# Side-chain swaps in a minibinder against a DUF302 protein

A surface that mixes acidic groups with small nonpolar patches poses a chemical problem: a binder must cover the patches without stranding charges or hydrogen-bonding groups away from water. The target here, a DUF302 domain-containing protein from Rhodocyclales, presents such a surface to a helical minibinder of 67 residues. All structures and binding effects described are computed predictions and may be mistaken.

Target sequence: MQKKAAHRLRPLRRLATAALLAAFSAAAQAQIVEHLLEPTDLANARAALEDSIVAEGLMPASVSEFGDMLKRTAADLGHPADIYRDAVILTFCSAQVAGRMTSENPRHIALCPLSMALYNLPSEPQRVYLTYRLPATGTPGGAQAEALLGRIARRTAESLGLDGHRTIH

Starting binder: SKEVALALVLELNKQARKRLKGPDAKKKTFKVYKKLVKFVKKLDLDPESEEFKKAAEKKAEEILAAV

Structure prediction before any mutation:
Amino acid sequence: MQKKAAHRLRPLRRLATAALLAAFSAAAQAQIVEHLLEPTDLANARAALEDSIVAEGLMPASVSEFGDMLKRTAADLGHPADIYRDAVILTFCSAQVAGRMTSENPRHIALCPLSMALYNLPSEPQRVYLTYRLPATGTPGGAQAEALLGRIARRTAESLGLDGHRTIH
Amino acid sequence: SKEVALALVLELNKQARKRLKGPDAKKKTFKVYKKLVKFVKKLDLDPESEEFKKAAEKKAEEILAAV
Repeated sequence: MQKKAAHRLRPLRRLATAALLAAFSAAAQAQIVEHLLEPTDLANARAALEDSIVAEGLMPASVSEFGDMLKRTAADLGHPADIYRDAVILTFCSAQVAGRMTSENPRHIALCPLSMALYNLPSEPQRVYLTYRLPATGTPGGAQAEALLGRIARRTAESLGLDGHRTIH
Repeated sequence: SKEVALALVLELNKQARKRLKGPDAKKKTFKVYKKLVKFVKKLDLDPESEEFKKAAEKKAEEILAAV
């Protein structure tokens, strides 16, 4: 009567092993964080983001007029001119975060200029997305970078009078 | 509602943007926006009422005169 119980445990161990492997696979993916800023416009969202970066004690961001570049190059390069209504990329550096991240691993230099993008779509001018990648290093320096980005995003939404619904992609 | 109040702020801010000139225009335009957001959040009127709209319009003119 006790020999029948041993055969049921083998399938359960295989299911538990498969579940653990699926969890590890999901954790390895790069992530894009997005905050929905609605209702606002690109000009006010950009001013709010610029102010929020400076409020952290950082140097003013470098701004790339990304949407304008795409519009100017569309005919010559064969991409659509109207992927975005407006799009800008703000790039900035925190010496504290950068120093921590590169001391943990010199390869983390690839992640050190932090950047955040603002864009809206042609049909939805008052629906602004604040979008950035997570420096998912699995280290304290990466966690500090993520916390800094989160504070900047939250202050940006608050200065616009918004909650800024957060999504991870 | 909150969305109606913020939509009005955006409209008033677009009008302010057209009137503000010079190298500080963007900074002044956002200053107007922030002050209007703070004002309408404290305004104890129905956001869809004519009284709300007139109060917000008056505040926008006062802010513009001061920037």

The target site comprises a loop from Glu38 to Asp41, a helical face bearing Asn44, Ala47, Ala48 and Asp51, and, nearby, Gln126 and the stretch from Ser159 to Leu162. The binder's first helix lies mainly along the loop, and its second covers the helical face and Leu160. Each variant carries several binder swaps and is compared with the reference, the best design up to that point.

## The helical face and the adjoining loop

In A7Q/F30Y/S49T, Ala7 and Ser49 have no lasting target contact, while Phe30 rests on the target's Asn44, Ala47 and Ala48. Predicted affinity turns out higher, and all three swaps enter the reference. Gln7 lies against target Pro39 and hydrogen-bonds to Gln126, Tyr30 extends the ring's reach to Asp51, and Thr49 makes no contact. Binder Tyr33 also gains a hydrogen bond to target Thr40. Fuller polar contact plausibly explains the gain.

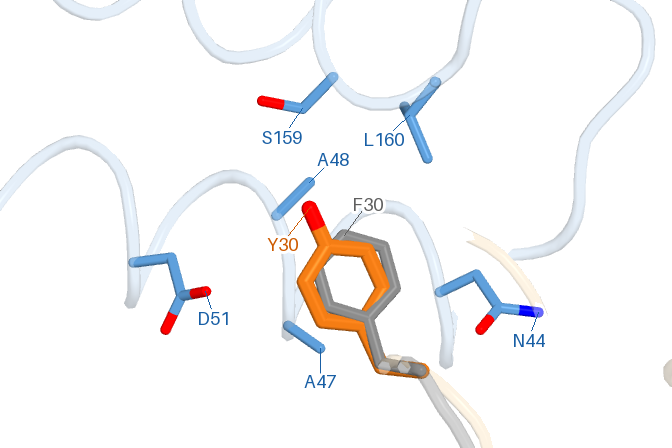
F30Y beside target Asn44, Ala47, Ala48 and Asp51, with the old side chain gray, the new one orange and target residues blue. These views use one predicted model apiece and draw its polar contacts as dashes; some don't hold up in repeat predictions, and the text doesn't count them.

R17A/K34R/V37T replaces Arg17 and Lys34, which form salt bridges with target Asp41 and Asp51 respectively, and Val37, which touches Leu160. Set against the reference, its modelled binding is inferior. Both bridges disappear, Arg34 only grazes target Ser159, Thr37 only brushes Leu160 and Gly161, and Gln7 loses its packing against Pro39. The cost probably combines lost charge pairing with poorer nonpolar cover.

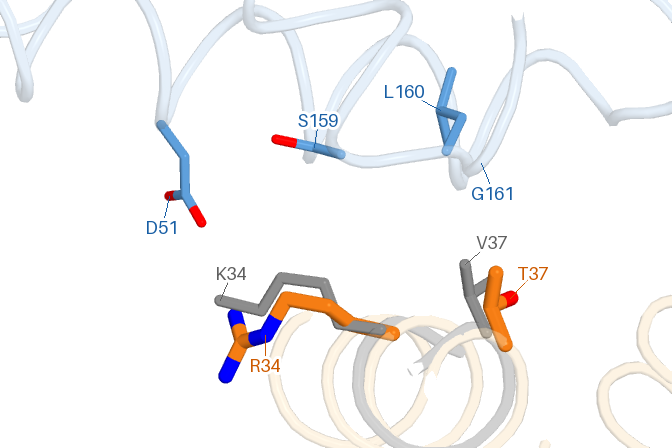
V37T and K34R with target Asp51, Ser159, Leu160 and Gly161.

E3D/L10Q/K14F alters the first helix, where Leu10 sits against target Thr40, Asp41 and Gln126, and Glu3 and Lys14 skim Pro39 and Gln126 respectively. Scoring suggests much poorer binding. No reliable bound structure emerges, so contacts cannot explain the result, although a polar amide replacing the well-packed leucine is a candidate.

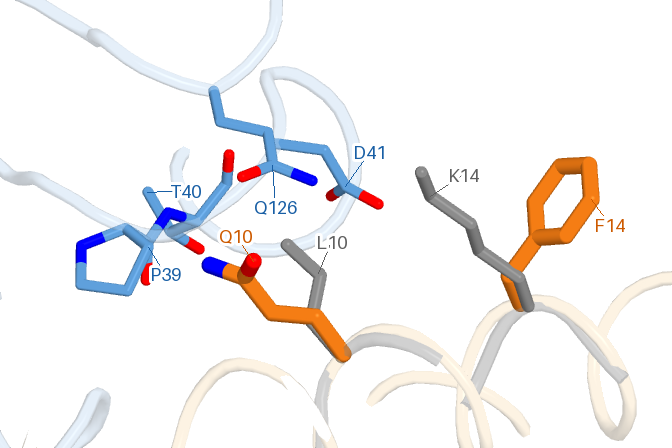
L10Q and K14F, overlaid on the earlier pose, with target Pro39, Thr40, Asp41 and Gln126.

L10Q/T29S/Y30I pairs the same leucine swap with changes to Thr29, at the edge of target Asn44, and Tyr30, which spans the helical face. One would expect it to bind more weakly than the reference. The binder adopts a different pose: Gln10 hydrogen-bonds to target Thr40 and the backbone of Pro39 and Leu160, Ser29 skims Pro39, and Ile30 moves to Glu38. The new hydrogen bonds apparently do not repay the loss of the original packing.

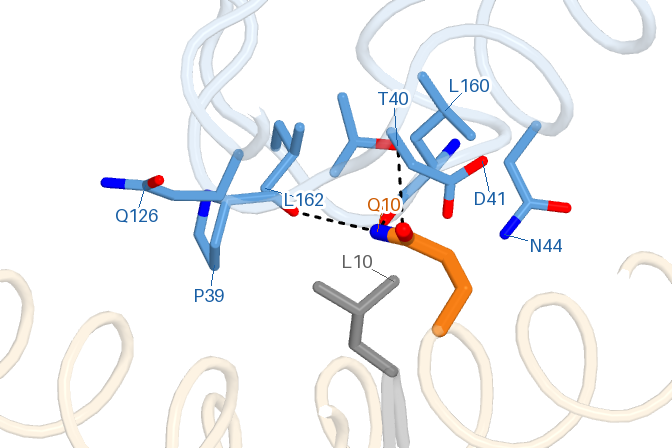
L10Q with target Pro39, Thr40, Asn44 and Leu160.

L6M/N13H/Y30R changes Leu6, on target Pro39, Asn13, hydrogen-bonded to target Asn44, and again Tyr30. Introduced together, these swaps are predicted to impair binding. Met6 additionally reaches target Gly161 and Leu162, but His13 touches Asn44 without a hydrogen bond. Arg30 bonds to Ser159 and bridges to Asp51, while Lys34 loses its own bridge and Tyr33 trades Thr40 for the Leu160 backbone. Arginine thus seems to displace an existing charge pair while giving up the ring's cover of Asn44.

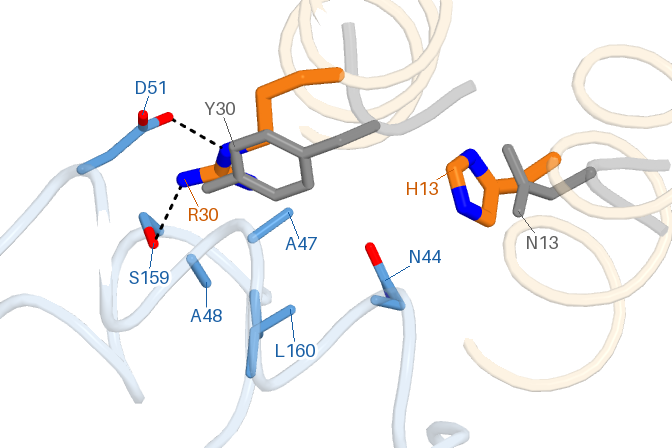
Y30R and N13H with target Asn44, Ala47, Asp51 and Ser159.

## Around target Pro39 and Thr40

L6F/R17T/Y33R replaces the leucine on target Pro39, the arginine paired with Asp41, and Tyr33, which bonds to Thr40 and lies against Asn44 and Leu160. Computed affinity is far lower, and the binder has no dependable placement. Losing a salt bridge while putting a charge beside target Leu160 could be responsible, but the effects cannot be separated.

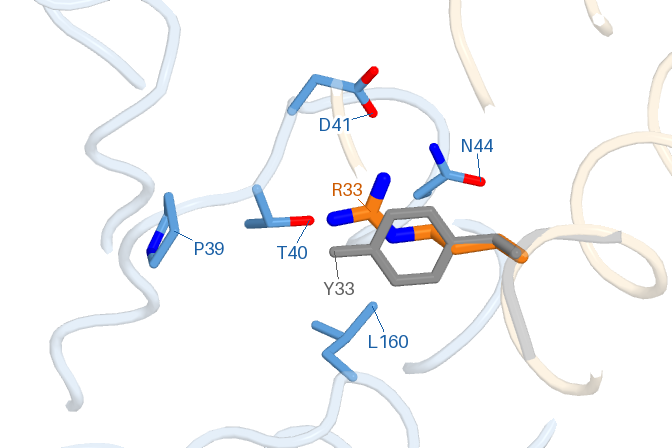
Y33R, overlaid on the earlier pose, with target Thr40, Asn44 and Leu160.

In E3R/Q7E/K14D, Glu3 and Lys14 have only glancing contacts, whereas Gln7 touches target Pro39 and bonds to Gln126. Its predicted binding proves superior to that of the reference, and all three swaps are carried forward. Arg3 lies along target Glu38 and Pro39 and forms a salt bridge with Glu38. Glu7 keeps Pro39 but lacks the hydrogen bond, and Asp14 sits near the like-charged target Asp41. The new bridge is the likeliest benefit, since the other swaps look locally unfavorable.

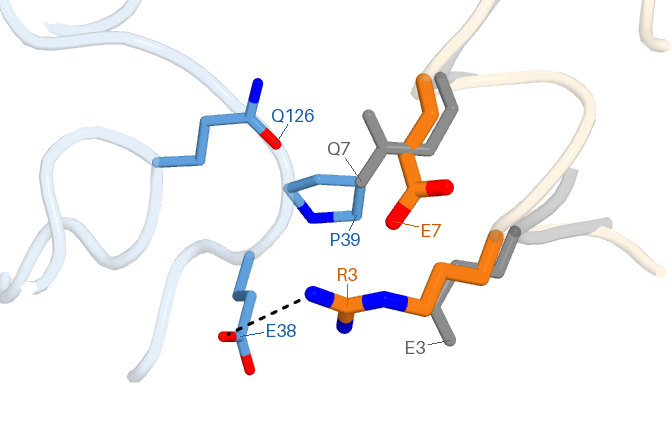
Q7E and E3R with target Glu38, Pro39 and Gln126.

E7R/Y33K/K34R places basic residues at Glu7, on target Pro39, at Tyr33, between Thr40 and Leu160, and at Lys34, paired with Asp51. The calculation suggests far poorer binding and yields no trustworthy pose. Extra positive charge is evidently no sure remedy on this acidic surface, perhaps because lysine cannot reproduce the tyrosine's broad packing.

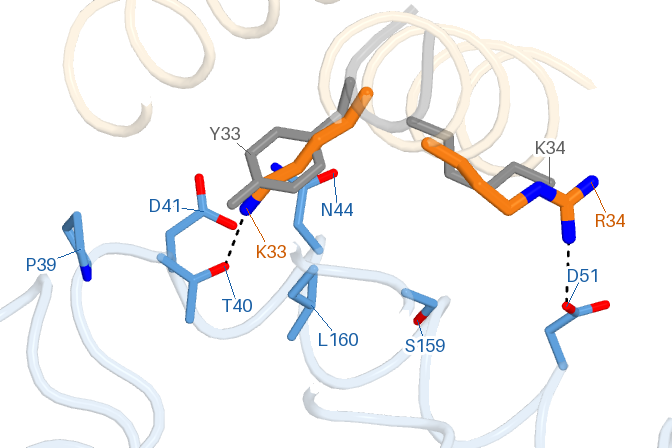
Y33K and K34R with target Thr40, Asn44, Asp51 and Leu160.

R3I/L6Q/L10S replaces three residues that touch target Pro39; Arg3 also pairs with Glu38, and Leu10 meets Thr40 and Gln126. One would expect this variant to bind about as tightly as the reference, which is retained. The pose shifts, bringing Ile3 to target Ser123, Gln6 to Pro125 and Gln126, and Ser10 into a hydrogen bond with Asp41. Binder Glu7 now pairs with target Arg85, and Arg17 exchanges Asp41 for Asn44. These new contacts appear to offset the lost ones.

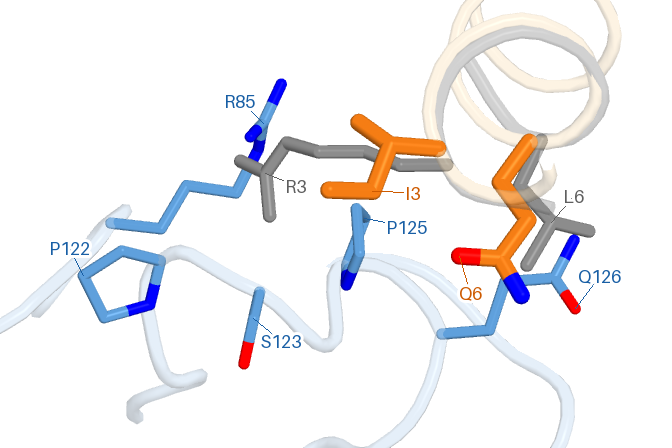
R3I and L6Q, with the old binder overlaid on the new pose, near target Arg85, Ser123, Pro125 and Gln126.

R3K/Y33I/K34R alters the partners of target Glu38 and Asp51, along with the tyrosine bonded to Thr40. These swaps have little predicted effect on binding, and the reference stands. Again the binder shifts: Lys3 meets target Pro122, Ile33 rests on Thr40 and Asp41, and Arg34 touches Pro39 and Leu162 and bonds to the Leu160 backbone. The first helix gives up Pro39 contacts as Glu7 pairs with target Arg85. The tolerance probably reflects this rearrangement and may not hold in the original pose.

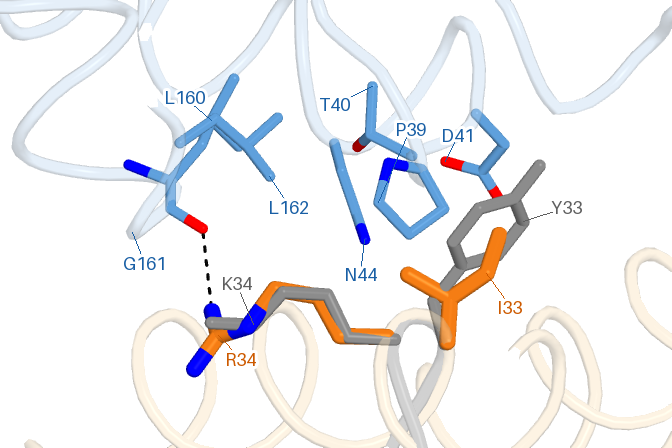
Y33I and K34R, with the old binder overlaid on the new pose, near target Pro39, Thr40, Asp41 and Leu160.

## Target Ala47, Ala48 and their surroundings

E7D/Y30M/V37I changes Glu7 on target Pro39, Tyr30 on Asn44, Ala47 and Ala48, and Val37 on Leu160. Modelled affinity falls sharply, with no credible bound arrangement. Flexible methionine may cover the alanines less well than a flat ring, though the shorter acid or bulkier isoleucine could also contribute.

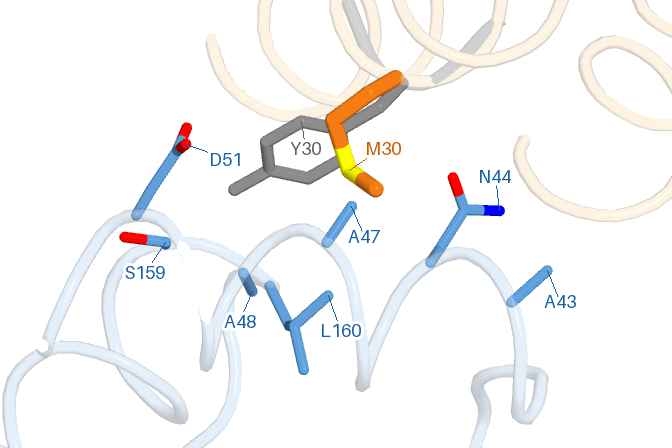
Y30M, overlaid on the earlier pose, with target Asn44, Ala47, Ala48 and Asp51.

R3N/L10M/Y30F replaces the arginine paired with target Glu38 and the leucine on the loop, and removes the hydroxyl from Tyr30 on the helical face. Against the reference, its computed binding is markedly inferior. Met10 and Phe30 preserve the packing, but Asn3 scarcely reaches target Glu38 or Pro39, and Tyr33 loses its bond to Thr40. The missing polar interactions are a plausible cause.

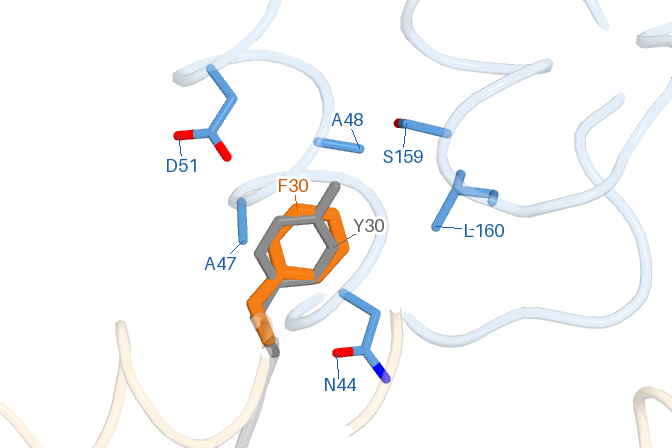
Y30F with target Asn44, Ala47, Ala48 and Asp51.

R3E/Y30F/T49S restores the starting residues at Arg3, the partner of target Glu38, at Tyr30, over the alanines, and at Thr49, away from the interface. Scoring points to poorer binding. Glu3 merely skims target Pro39, Phe30 keeps the ring's contacts, and Ser49 makes none. The lost bridge is the clearest change, consistent with a benefit from Arg3.

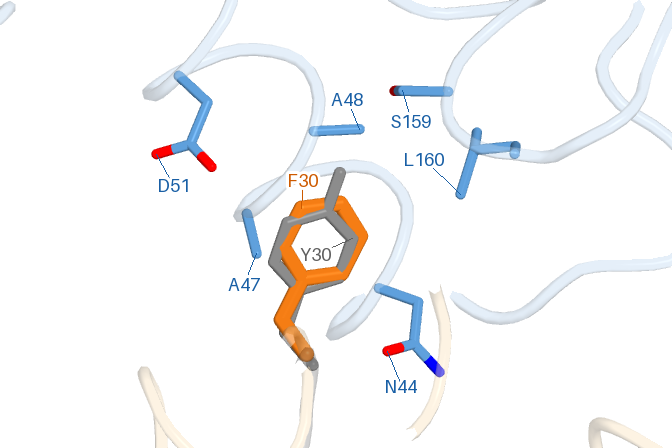
Y30F with target Asn44, Ala47, Ala48 and Leu160.

L10Y/V37F/K41Q puts aromatic rings in place of Leu10, on target Pro39, Thr40 and Gln126, and Val37, on Leu160; binder Lys41 has no persistent contact. One would expect far weaker binding than with the reference. No convincing complex is obtained, possibly because the rings are too bulky for these positions.

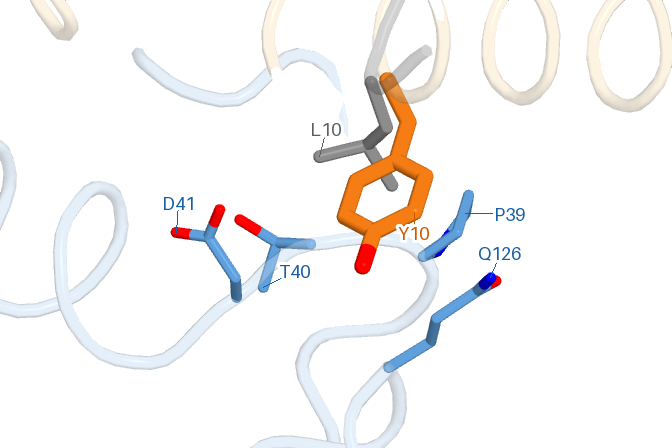
L10Y with target Pro39, Thr40, Asp41 and Gln126.

D24G/T29A/Y30F changes Asp24, a binder loop residue with no target contact, Thr29, which grazes target Asn44, and Tyr30 on the helical face. The swaps are predicted to impair binding severely. Gly24 and Ala29 make no lasting contact and Phe30 packs as tyrosine did, so the contacts do not account for so large a loss. Every variant that restores Phe30 fares worse, hinting that the hydroxyl matters, but none isolates it.

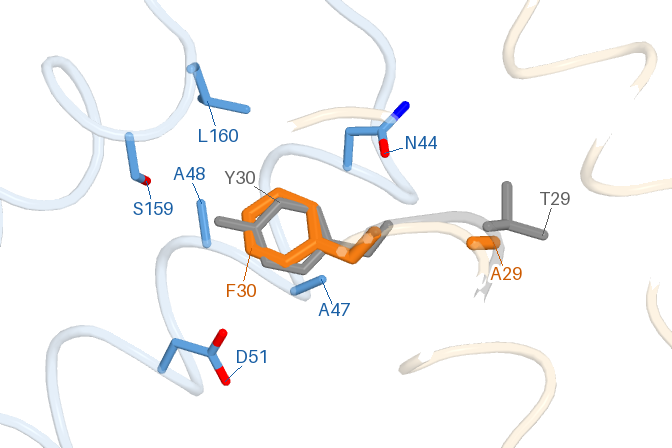
Y30F and T29A with target Asn44, Ala47, Ala48 and Asp51.

## Between the target loop and Leu160

E7P/Y33L/K34A replaces Glu7 on target Pro39, Tyr33 between Thr40 and Leu160, and Lys34 opposite Asp51. Predicted affinity comes out much lower. Pro7 makes no contact, Leu33 keeps only target Asn44, and Ala34 cannot form a salt bridge. Binder Arg3 and Val37 also lose their packing. Proline may distort the first helix, compounding the direct losses on the second.

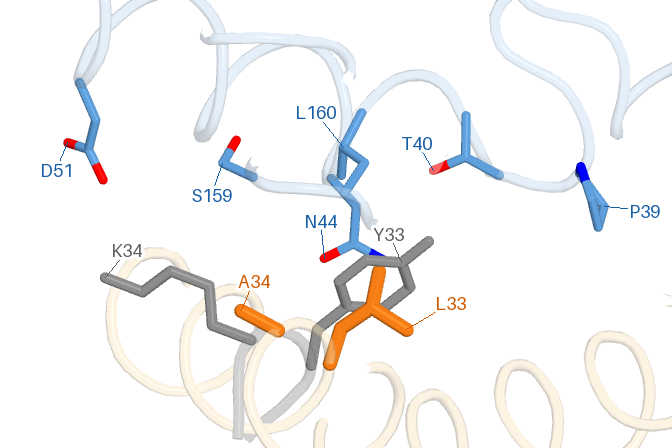
Y33L and K34A with target Thr40, Asn44, Asp51 and Leu160.

E7D/L10F/K41G shortens Glu7 and enlarges Leu10, both on target Pro39, and removes the side chain of binder Lys41, which has no stable partner. Its modelled binding is far inferior to that of the reference. Asp7 hardly reaches Pro39, Phe10 keeps the leucine's partners, Leu6 gains target Gly161, and Tyr33 switches its hydrogen bond from Thr40 to the Leu160 backbone. These modest changes explain the loss only partly; glycine may also destabilize the second helix.

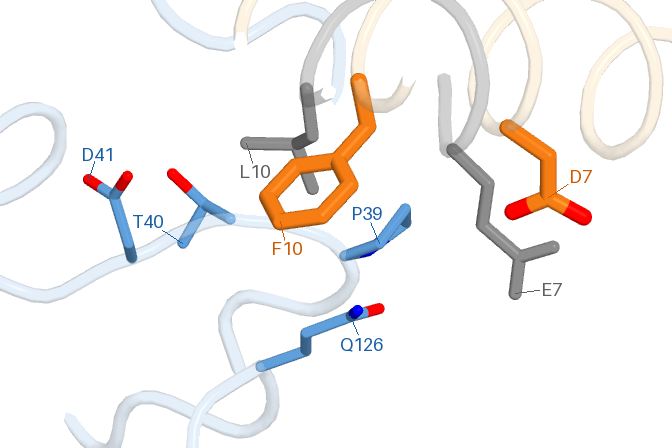
L10F and E7D with target Pro39, Thr40 and Gln126.

L10Y/R17Y/Y33F alters the leucine on the target loop, the arginine paired with Asp41 and the tyrosine bonded to Thr40. The calculation indicates much poorer binding and gives no reliable pose. The swaps remove the groups needed for a salt bridge and a hydrogen bond while adding bulk at position 10, and any of these could matter.

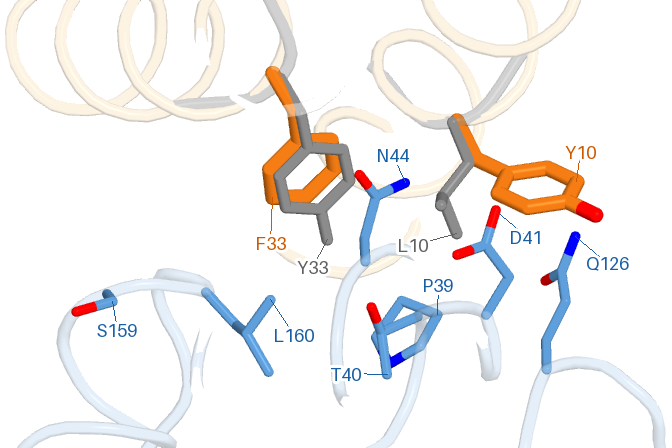
L10Y and Y33F, overlaid on the earlier pose, with target Pro39, Thr40, Asn44 and Leu160.

## What the site asks of a binder

The best design is the E3R/Q7E/K14D variant, amounting to E3R/A7E/K14D/F30Y/S49T relative to the start. It is predicted to bind far better than the starting binder, through a confidently modelled interface.

Final binder: SKRVALELVLELNDQARKRLKGPDAKKKTYKVYKKLVKFVKKLDLDPETEEFKKAAEKKAEEILAAV

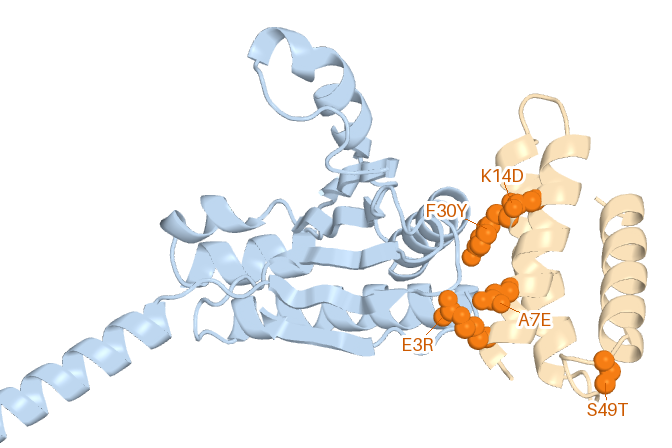
The final complex, with the target pale blue, the binder pale orange and side chains that differ from the start as orange spheres.

The predictions favor basic side chains placed to meet particular target acids: Arg3 for Glu38, Arg17 for Asp41 and Lys34 for Asp51. They also favor moderately sized aliphatic residues, with Leu6 and Leu10 on target Pro39 and Val37 on Leu160, and a side chain at position 7 long enough to reach Pro39. Tyr30 covers the target's alanines, Tyr33 joins Leu160 packing to a hydrogen bond with Thr40, and Asn13 bonds to target Asn44. Asp14 and Thr49 are carried along without evidence of individual benefit.

The predictions disfavor aromatic bulk at binder position 10, charge at position 33, loss of tyrosine at position 30, and proline or glycine within the helices. Shifted poses can absorb changes at positions such as 3, 10 and 33, but bring no predicted gain. Because the swaps always come in groups, these single-position preferences remain inferences.